Client: The target is a tropinone reductase-like protein from a flowering plant, and the binder is a 71-residue minibinder.

Target sequence: MAVDYGSREERWSLAGATALVTGGSKGIGHAMVEELAGFGARVHTCSRNAAELEECRRRWEEKNLQVTVSVCDVSIRGSREKLMETVRETFNGKLDILVNNAGQLLFKPTAECTAEEYSNLMTTNLESSFHLSQLARPLLIHASIAGGGSIINMSSIGGSIGFAGSVIYAITKGAMNQLTRSLATEWAPDKIRVNGIAPGFVTTDMIKDGLNS

Starting design: MRRRIILHIILIVFNLRAEGLPDEFKEGKLALEREAFALDEDTSDDEVKKIMKKAEKLMDKIEAEAAKQAQ

A model of the two together, with the target as the first chain:
């Protein structure tokens, strides 16, 4: 059963697991790729920027992390379909972990938002996660992890810093929370767990107010 | 942020190890999930380490139970 690690490493190892992380060339997605691969998983990731991806792939190779990459704009339905075919081929028809992380921010007063900006955020932040979850389900039901497949949806507890201007973004992340809850219920019989991560924003300047001079 | 990612990976591993064990382990896992989902960027390293210690203690119990079932 266990490979010849130390007992602590064996306890938390994801060796043998496979993962897809969308938007892995920067930010939280990049950290997600590194940590999953650092725990022993094979990870596939994507982003729109081929040059950034190749630089990431090179660095991950230097760290001996098992990461593969492909260029994908998740706002495009055909690109999502091609991504999942690549994942199916790369992982021999099984996937243990899906991380829906690709997304865009928009900080702008509501009165100034355009219909195009609304549509773009809804497609990138919400539709992409919904559709990729649909496409991934046939792979996730064949997960090799005994507890079944996992979906992690990146949400946010984002706030305005001096401005009240993130309404479209906030709507997409509220909808992601509902997607998480609904799929967790619907796919429990299939042994697919669905959870969210909601990063918050804080300032360090308020901590200094409590110090003596 | 990295500490939150690590906590969620730990929760994934936790589900793998808790498969087929009594419901009390499921309740402990749900409590850890609530704590992990409540973290923000201002959460101290010590607070995150406290949650990780709770996860390790519950994993100790899970491993002991699995060892009993393997007898």
């Amino acid at each position: 059963m266990a490979v010849d690690y130390g007992s602590r490493e064996e306890r938390w190892s994801l060796a043998g697991a496979t993962a897809l992380v969308t938007g892995g060339s920067k930010g939280i997605g990049h950290a997600m790729v590194e940590e999953l691969a650092g725990f022993g998983a094979r990870v596939h990731t994507c982003s729109r920027n081929a040059a950034e991806l190749e630089e990431c792939r090179r660095r991950w190779e230097e760290k001996n992390l098992q990461v593969t990459v492909s260029v994908c704009d998740v706002s495009i339905r055909g690109s999502r379909e091609k991504l999942m075919e690549t994942v199916r081929e790369t992982f021999n028809g099984k996937l243990d972990i899906l991380v829906n992380n690709a997304g865009q921010l928009l900080f702008k007063p509501t009165a100034e938002c355009t219909a195009e900006e609304y549509s773009n955020l809804m497609t990138t932040n919400l539709e992409s996660s919904f559709h990729l979850s649909q496409l991934a389900r046939p792979l996730l039901i064949h997960a090799s992890i005994a507890g079944g497949g996992s979906i992690i949806n990146m949400s946010s507890i984002g706030g305005s810093i001096g401005f009240a201007g993130s309404v479209i973004y906030a709507i997409t992340k509220g909808a992601m929370n509902q997607l998480t809850r609904s799929l967790a219920t619907e796919w429990a019989p299939d042994k697919i767990r669905v959870n969210g991560i909601a990063p918050g924003f804080v300032t360090t300047d308020m901590i200094k107010d409590g110090l003596n001079s | 942020m990295r500490r939150r990612i690590i906590l969620h990976i730990i929760l994934i591993v936790f589900n793998l190890r808790a498969e087929g064990l009594p419901d009390e382990f499921k309740e402990g896992k749900l409590a850890l999930e609530r704590e992990a989902f409540a973290l923000d960027e201002d959460t101290s390293d010590d607070e995150v380490k406290k949650i990780m210690k709770k996860a390790e203690k519950l994993m100790d119990k899970i491993e002991a139970e699995a060892a009993k079932q393997a007898q």

How does the starting design sit?

Consultant: Its first helix lies along a largely hydrophobic surface, with binder I5, I6, I9, I10 and V13 against target W12, L14, A31, M32, E35, L36 and F39. Further along, binder E19 pairs with target K191. Helix 2 faces target R193 and N195, while helix 3 brings acidic side chains to target R11. These structures, and every verdict on whether a mutation helps, hurts or leaves binding alone, are computed rather than measured. Each variant is compared with the parent sequence, meaning the best design so far.

Client: Should D42I go into the affinity-maturation round?

Consultant: Optional; predicted binding seems unaffected, and the parent sequence stays. Neither aspartate nor isoleucine makes a steady target contact from this binder loop, which probably explains the tolerance.

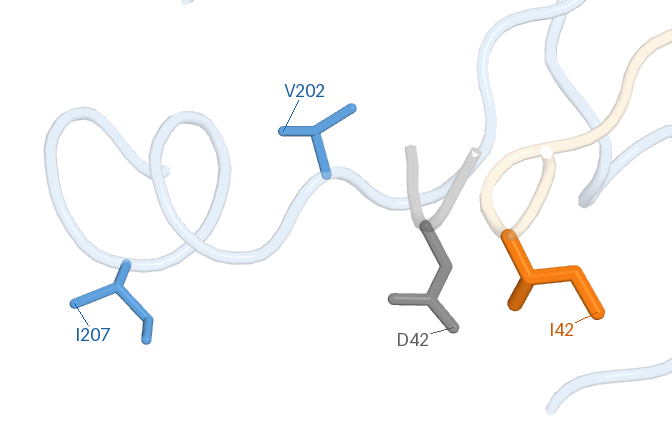
D42I near target V202 and I207, with the old side chain gray, the new one orange and target residues blue. These views use one predicted model apiece and draw its polar contacts as dashes; a bond that most other predictions lack is treated as absent in the text.

Client: Is I6V+E56Y harmful or helpful?

Consultant: Harmful, by the prediction. In the parent sequence, binder I6 rests on target E35 and F39, and binder E56 on target W12. The variant has no reliable docked structure. Valine may fill its space less well, or tyrosine may fit poorly, but the two effects cannot be separated.

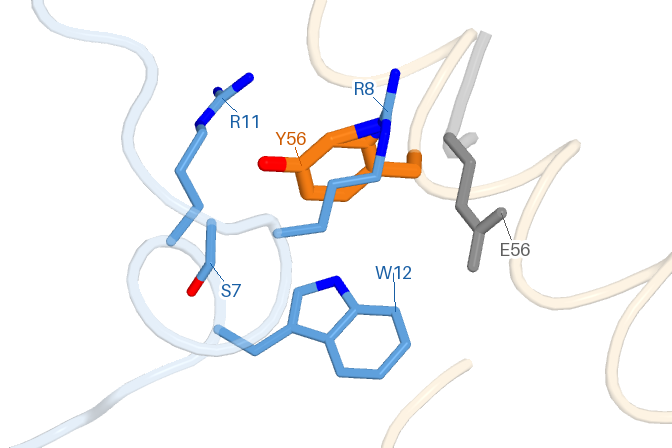
E56Y beside target S7, R8, R11 and W12.

Client: Could you give me your best estimate of whether N15D+E56Q strengthens, weakens or preserves binding?

Consultant: Preserves it, by this computed estimate, so neither mutation is carried forward. Binder N15 lies against target R193, and aspartate adds a salt bridge there. Binder Q56 touches target W12 as the glutamate does. The new charge pair brings no net gain in this combination.

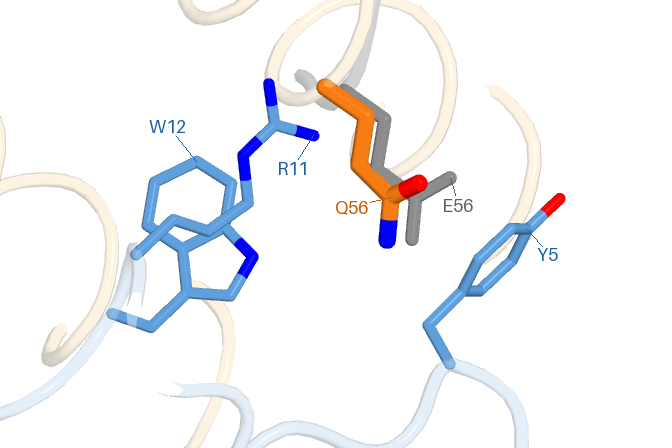
E56Q with target Y5, R11 and W12.

Client: Should M1G+R17E go forward?

Consultant: No; it is predicted to undermine binding. Binder M1 contacts target I28 and P199, and binder R17 donates a hydrogen bond to the backbone of target R11. Glycine has no side chain to pack, and glutamate cannot donate that bond. Either loss could matter, though the variant's placement is uncertain.

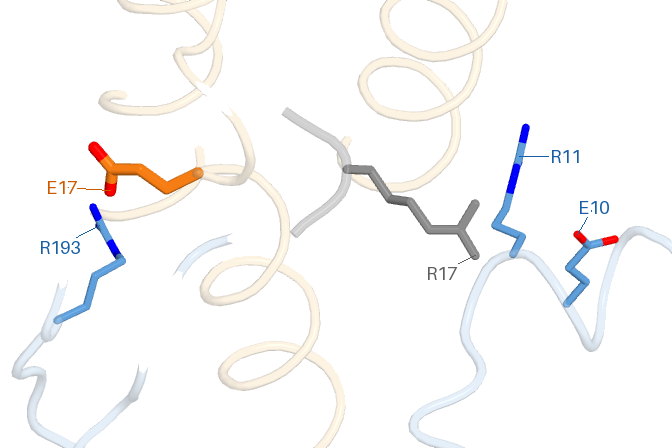
R17E laid onto the parent sequence's pose, near target E10, R11 and R193.

Client: Is I12L harmful or helpful?

Consultant: Neither, going by the prediction, so the binder keeps I12. Both side chains reach from helix 1 to target I97 and I152, on the strands. Leucine has the same size and hydrophobic character, which seems to be enough here.

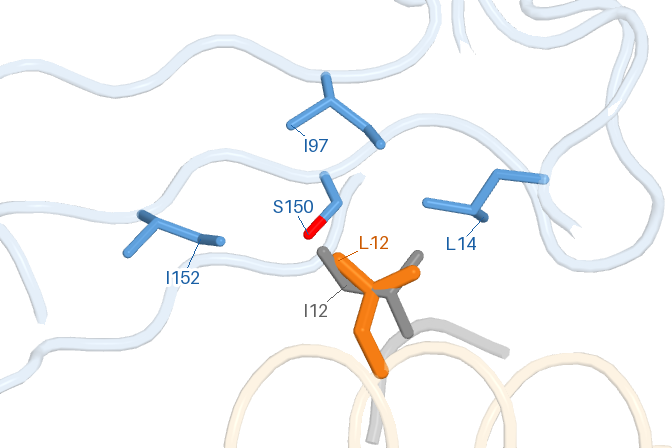
I12L among target L14, I97, S150 and I152.

Client: Would you estimate that I12Y+M59E strengthens, weakens or preserves binding?

Consultant: Weakens, as modelled. Binder I12 normally sits against the target's strand isoleucines, and binder M59 covers target R11 and W12. Tyrosine may crowd the first site, and glutamate may be a poor substitute for methionine's nonpolar surface. Without a dependable pose, both remain guesses.

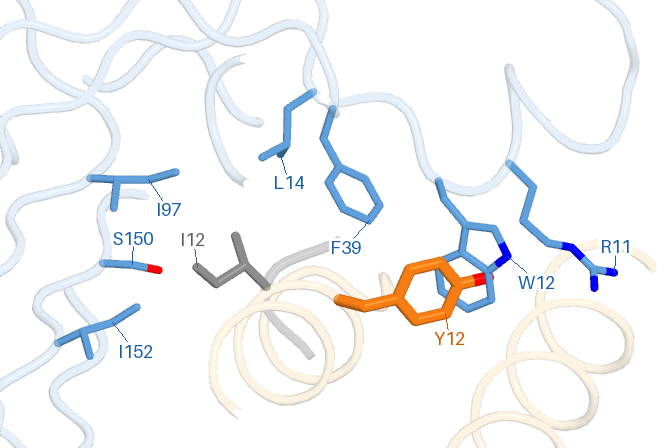
I12Y overlaid on the parent sequence's pose, with target L14, I97, S150 and I152.

Client: Does I5Y+E63W belong in the affinity-maturation round?

Consultant: No; binding is expected to suffer. Binder I5 nestles against target A31, M32 and E35, and binder E63 forms a salt bridge with target R11. The variant cannot be placed with confidence. A ring may be too bulky against that target helix, and tryptophan cannot keep the charge pair.

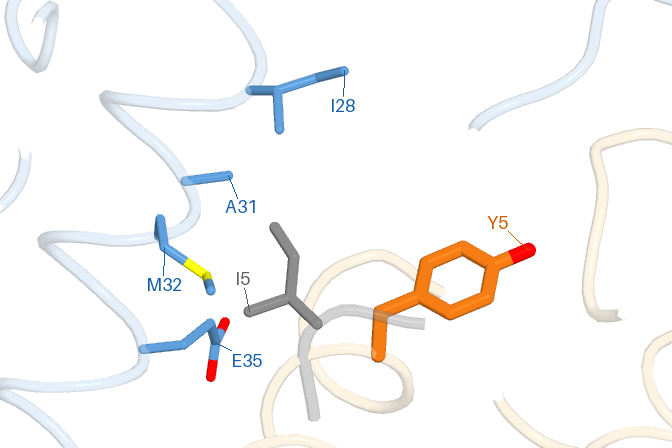
I5Y superimposed on the parent sequence's pose, by target I28, A31, M32 and E35.

Client: Is E33D+E56Q harmful or helpful?

Consultant: Very harmful, the prediction says. Binder E33 pairs with target R193 and binder E56 touches target W12, but no trustworthy pose shows what replaces these contacts. Since E56Q is tolerated alongside N15D, suspicion falls on aspartate's shorter reach from helix 2, although no variant isolates it.

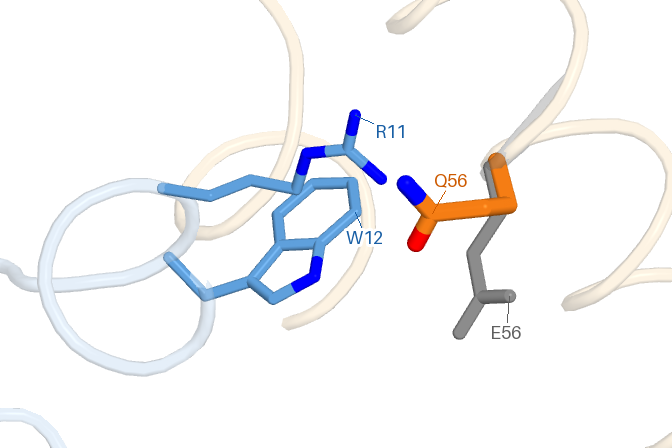
E56Q laid onto the parent sequence's pose, next to target R11 and W12.

Client: What is your estimate for I10M+L16M: stronger, weaker or preserved binding?

Consultant: Much stronger, by this prediction, and it becomes the parent sequence. Binder M10 keeps isoleucine's contact with target W12 and also reaches target F39. Binder M16 keeps leucine's contact with target I145 and adds target A146. Long, flexible methionines may settle better onto these nonpolar patches, though the credit belongs to the pair. Elsewhere, new hydrogen bonds link binder R4 to the backbone of target A198, and binder E56 to target R11.

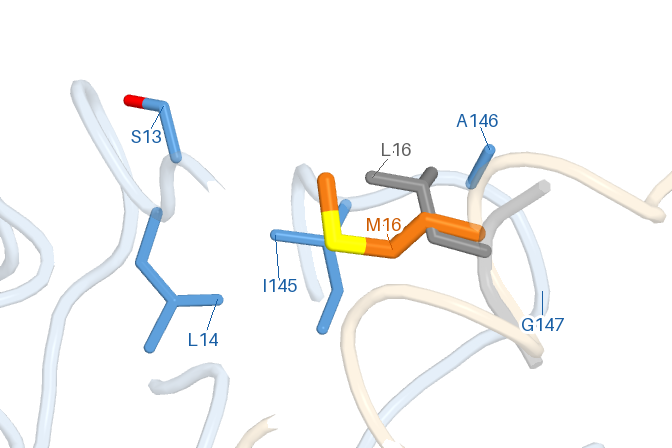
L16M with target S13, L14, I145, A146 and G147.

Client: Should M1I+N15L go into the next round?

Consultant: No; it seems to undermine predicted binding severely. Binder M1 starts out against target I28 and P199, and binder N15 against target R193, while the variant finds no convincing pose. Branching at the binder's tip, or losing a polar group beside the arginine, might be responsible.

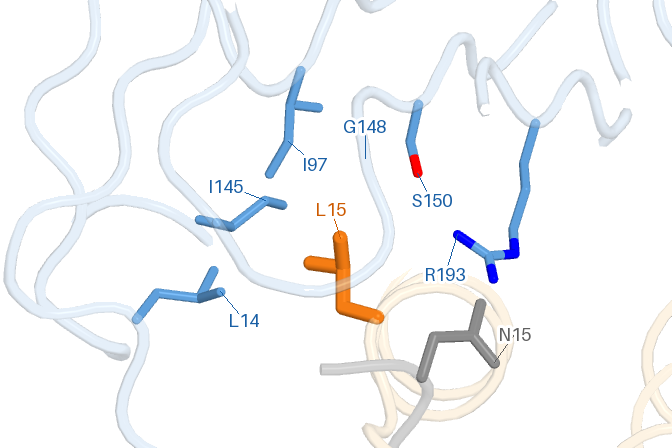
N15L overlaid on the parent sequence's pose, near target I145, G148, S150 and R193.

Client: Is I6V+E56F harmful or helpful?

Consultant: Harmful, as computed. Binder V6 still meets target E35 and F39. Binder F56 still leans on target W12, but lacks glutamate's hydrogen bonds to target R11 and W12 and its salt bridge to that arginine. Those losses are a plausible cause, yet both aromatic replacements here come with I6V, so valine may share the blame.

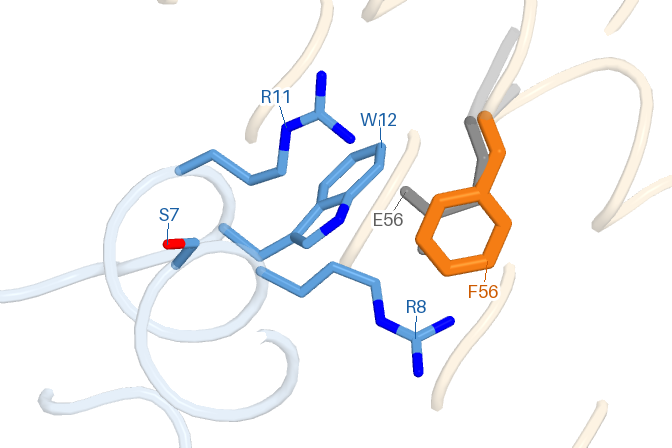
E56F beside target S7, R8, R11 and W12.

Client: Do you expect N15R+M16F to strengthen, weaken or preserve binding?

Consultant: I expect it to weaken binding greatly. Binder R15 gains hydrogen bonds to target S150 and the backbone of target G147, G149 and K191, but puts a positive charge beside target R193. Binder F16 touches target I145 and A146, as methionine does. Repulsion or added bulk may outweigh the extra bonds.

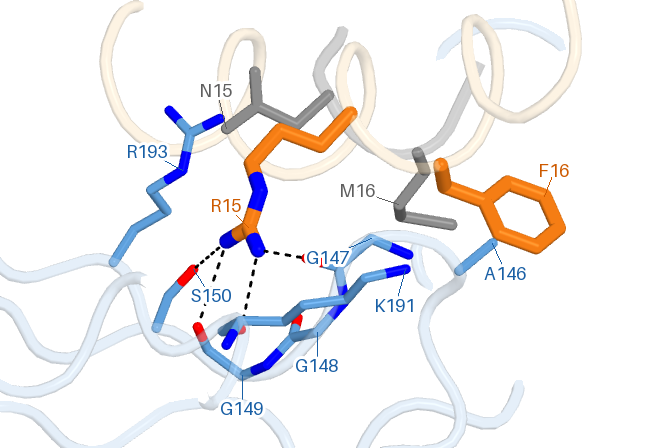
N15R+M16F with target A146, G147, G149, S150, K191 and R193.

Client: Should F37N+E56D go into the affinity-maturation round?

Consultant: Yes; it is predicted to boost binding, and it becomes the parent sequence. Binder F37 only grazes target N195 and G196, whereas asparagine forms a hydrogen bond with target N195. Binder D56 gives up packing against target W12 but keeps the polar links to target R11 and W12. Swapping an underused ring for a polar partner may help, though the mutations are not assessed separately.

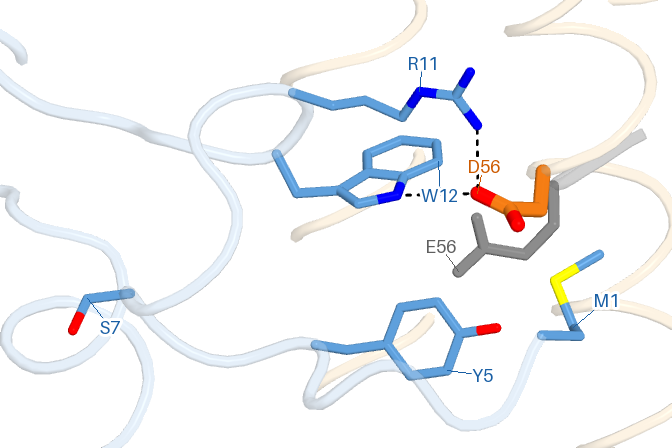
E56D near target Y5, S7, R11 and W12.

Client: Is E19R harmful or helpful?

Consultant: Very harmful, according to the prediction. Binder E19 lies against target A146 and G147 and forms a salt bridge with target K191. Of these, arginine keeps only the alanine contact. With just one mutation involved, losing the acid opposite the lysine is the likely cause.

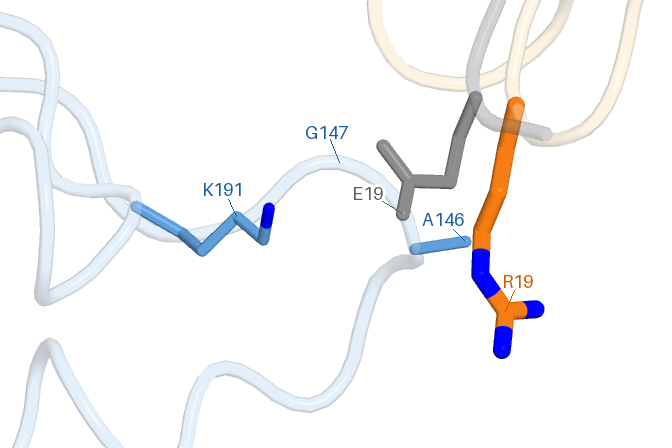
E19R facing target A146, G147 and K191.

Client: Could you estimate whether N15W+M16Y strengthens, weakens or preserves binding?

Consultant: Weakens, by the computed estimate. In the current parent sequence, binder N15 hydrogen-bonds to target R193 and the backbone of target G147; tryptophan merely rests against the arginine. Binder Y16 keeps target I145 and adds target A146 and a bond to the backbone of target D96. However, binder N37 loses its bond to target N195, so the large rings may be shifting the wider fit.

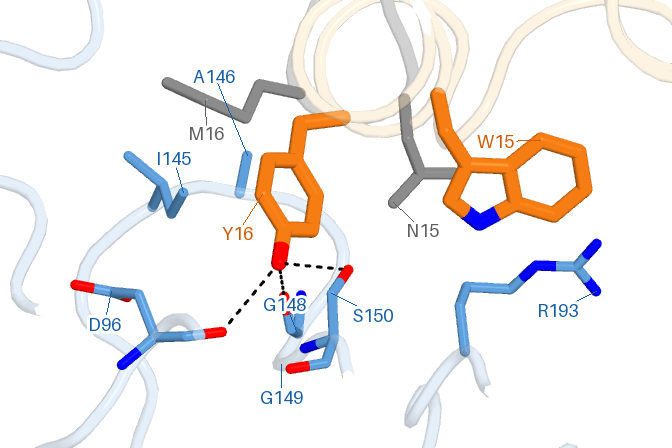
N15W+M16Y among target D96, I145, A146, S150 and R193.

Client: Should R17H be carried forward?

Consultant: No; modelled binding drops. Binder R17 hydrogen-bonds to the backbone of target R11, while histidine hardly reaches that residue. The position appears to need a long hydrogen-bond donor, which also fits the result for M1G+R17E.

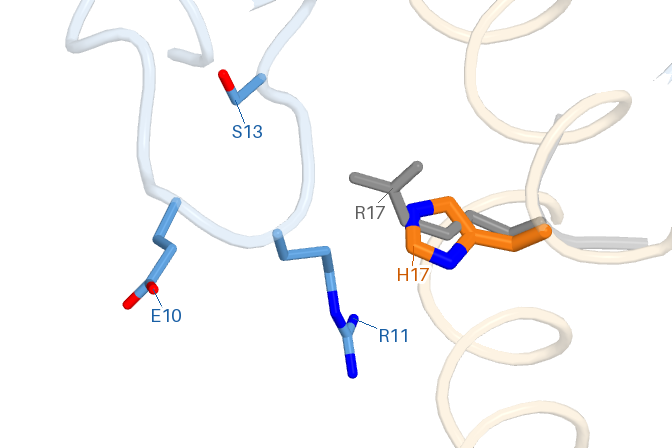
R17H alongside target E10, R11 and S13.

Client: Is E19Y+D56T harmful or helpful?

Consultant: Harmful, on this prediction. Binder Y19 stays against target A146 and G147, but the salt bridge to target K191 becomes a hydrogen bond. Binder T56 only brushes target R11 and W12, losing aspartate's salt bridge and hydrogen bonds. Each mutation removes an acid facing a basic residue, so either could contribute.

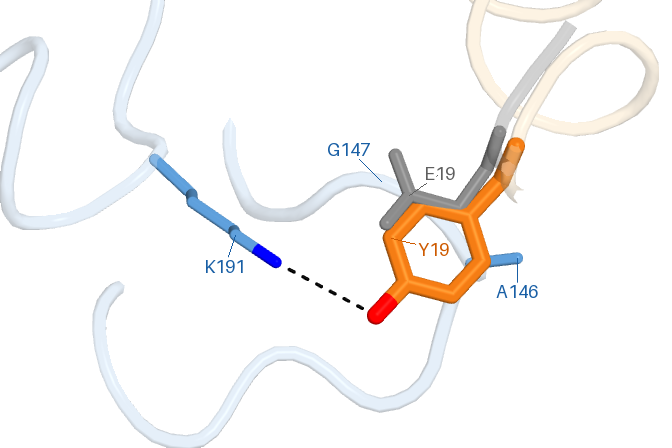
E19Y with target A146, G147 and K191.

Client: By your best estimate, does F14L strengthen, weaken or preserve binding?

Consultant: Strengthens, as predicted, and the mutation joins the parent sequence. Phenylalanine and leucine both contact target W12 from helix 1. Binder E33 gains contact with target N195, while binder D56 loses its hydrogen bonds to target R11 and W12. These contacts do not clearly explain the gain.

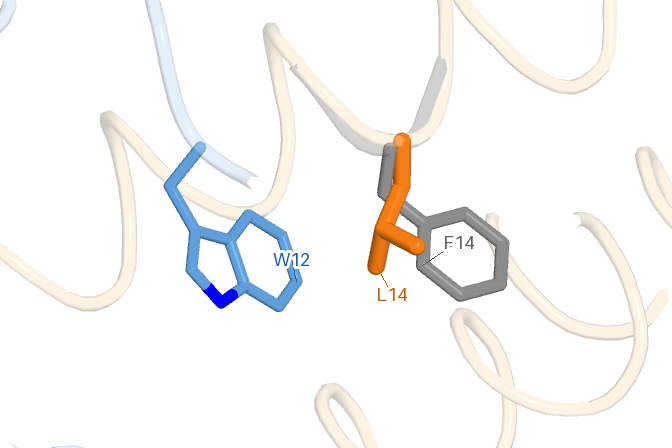
F14L next to target W12.

Client: Which design is best overall?

Consultant: The one carrying I10M+F14L+L16M+F37N+E56D. It is predicted to bind far better than the start, and its interface is modelled with confidence.

Its sequence: MRRRIILHIMLIVLNMRAEGLPDEFKEGKLALEREANALDEDTSDDEVKKIMKKADKLMDKIEAEAAKQAQ

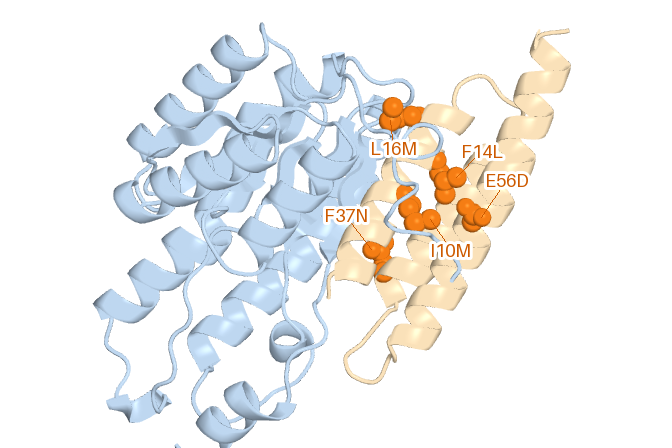
The whole final complex, with the target pale blue, the binder pale orange and side chains that differ from the start as orange spheres.

Client: What does this target want from a binder?

Consultant: The predictions favor a hydrophobic face on helix 1. Binder I5, I6 and I9 cover the target helix from A31 to F39, binder V13 meets target W12 and L14, and either isoleucine or leucine suits binder position 12. Methionines at binder positions 10 and 16 are favored together, as is leucine over phenylalanine at 14.

Around that face, they favor matched polar groups: binder E19 for target K191, binder E33 for target R193, and binder D56, D60 and E63 for target R11, whose backbone also takes a bond from binder R17. Binder N37, introduced with D56, partners target N195, and a small polar residue suits binder position 15.

The clearest things to avoid in the binder are arginine at 19 and histidine at 17. Paired mutations also argue, less directly, against aromatic rings at 5, 12, 16, 19, 56 and 63, a hydrophobic or basic residue at 15, and shorter side chains at 6 and 33. Extra hydrogen bonds are no guarantee of better predicted binding when they come with added bulk or a mismatched charge.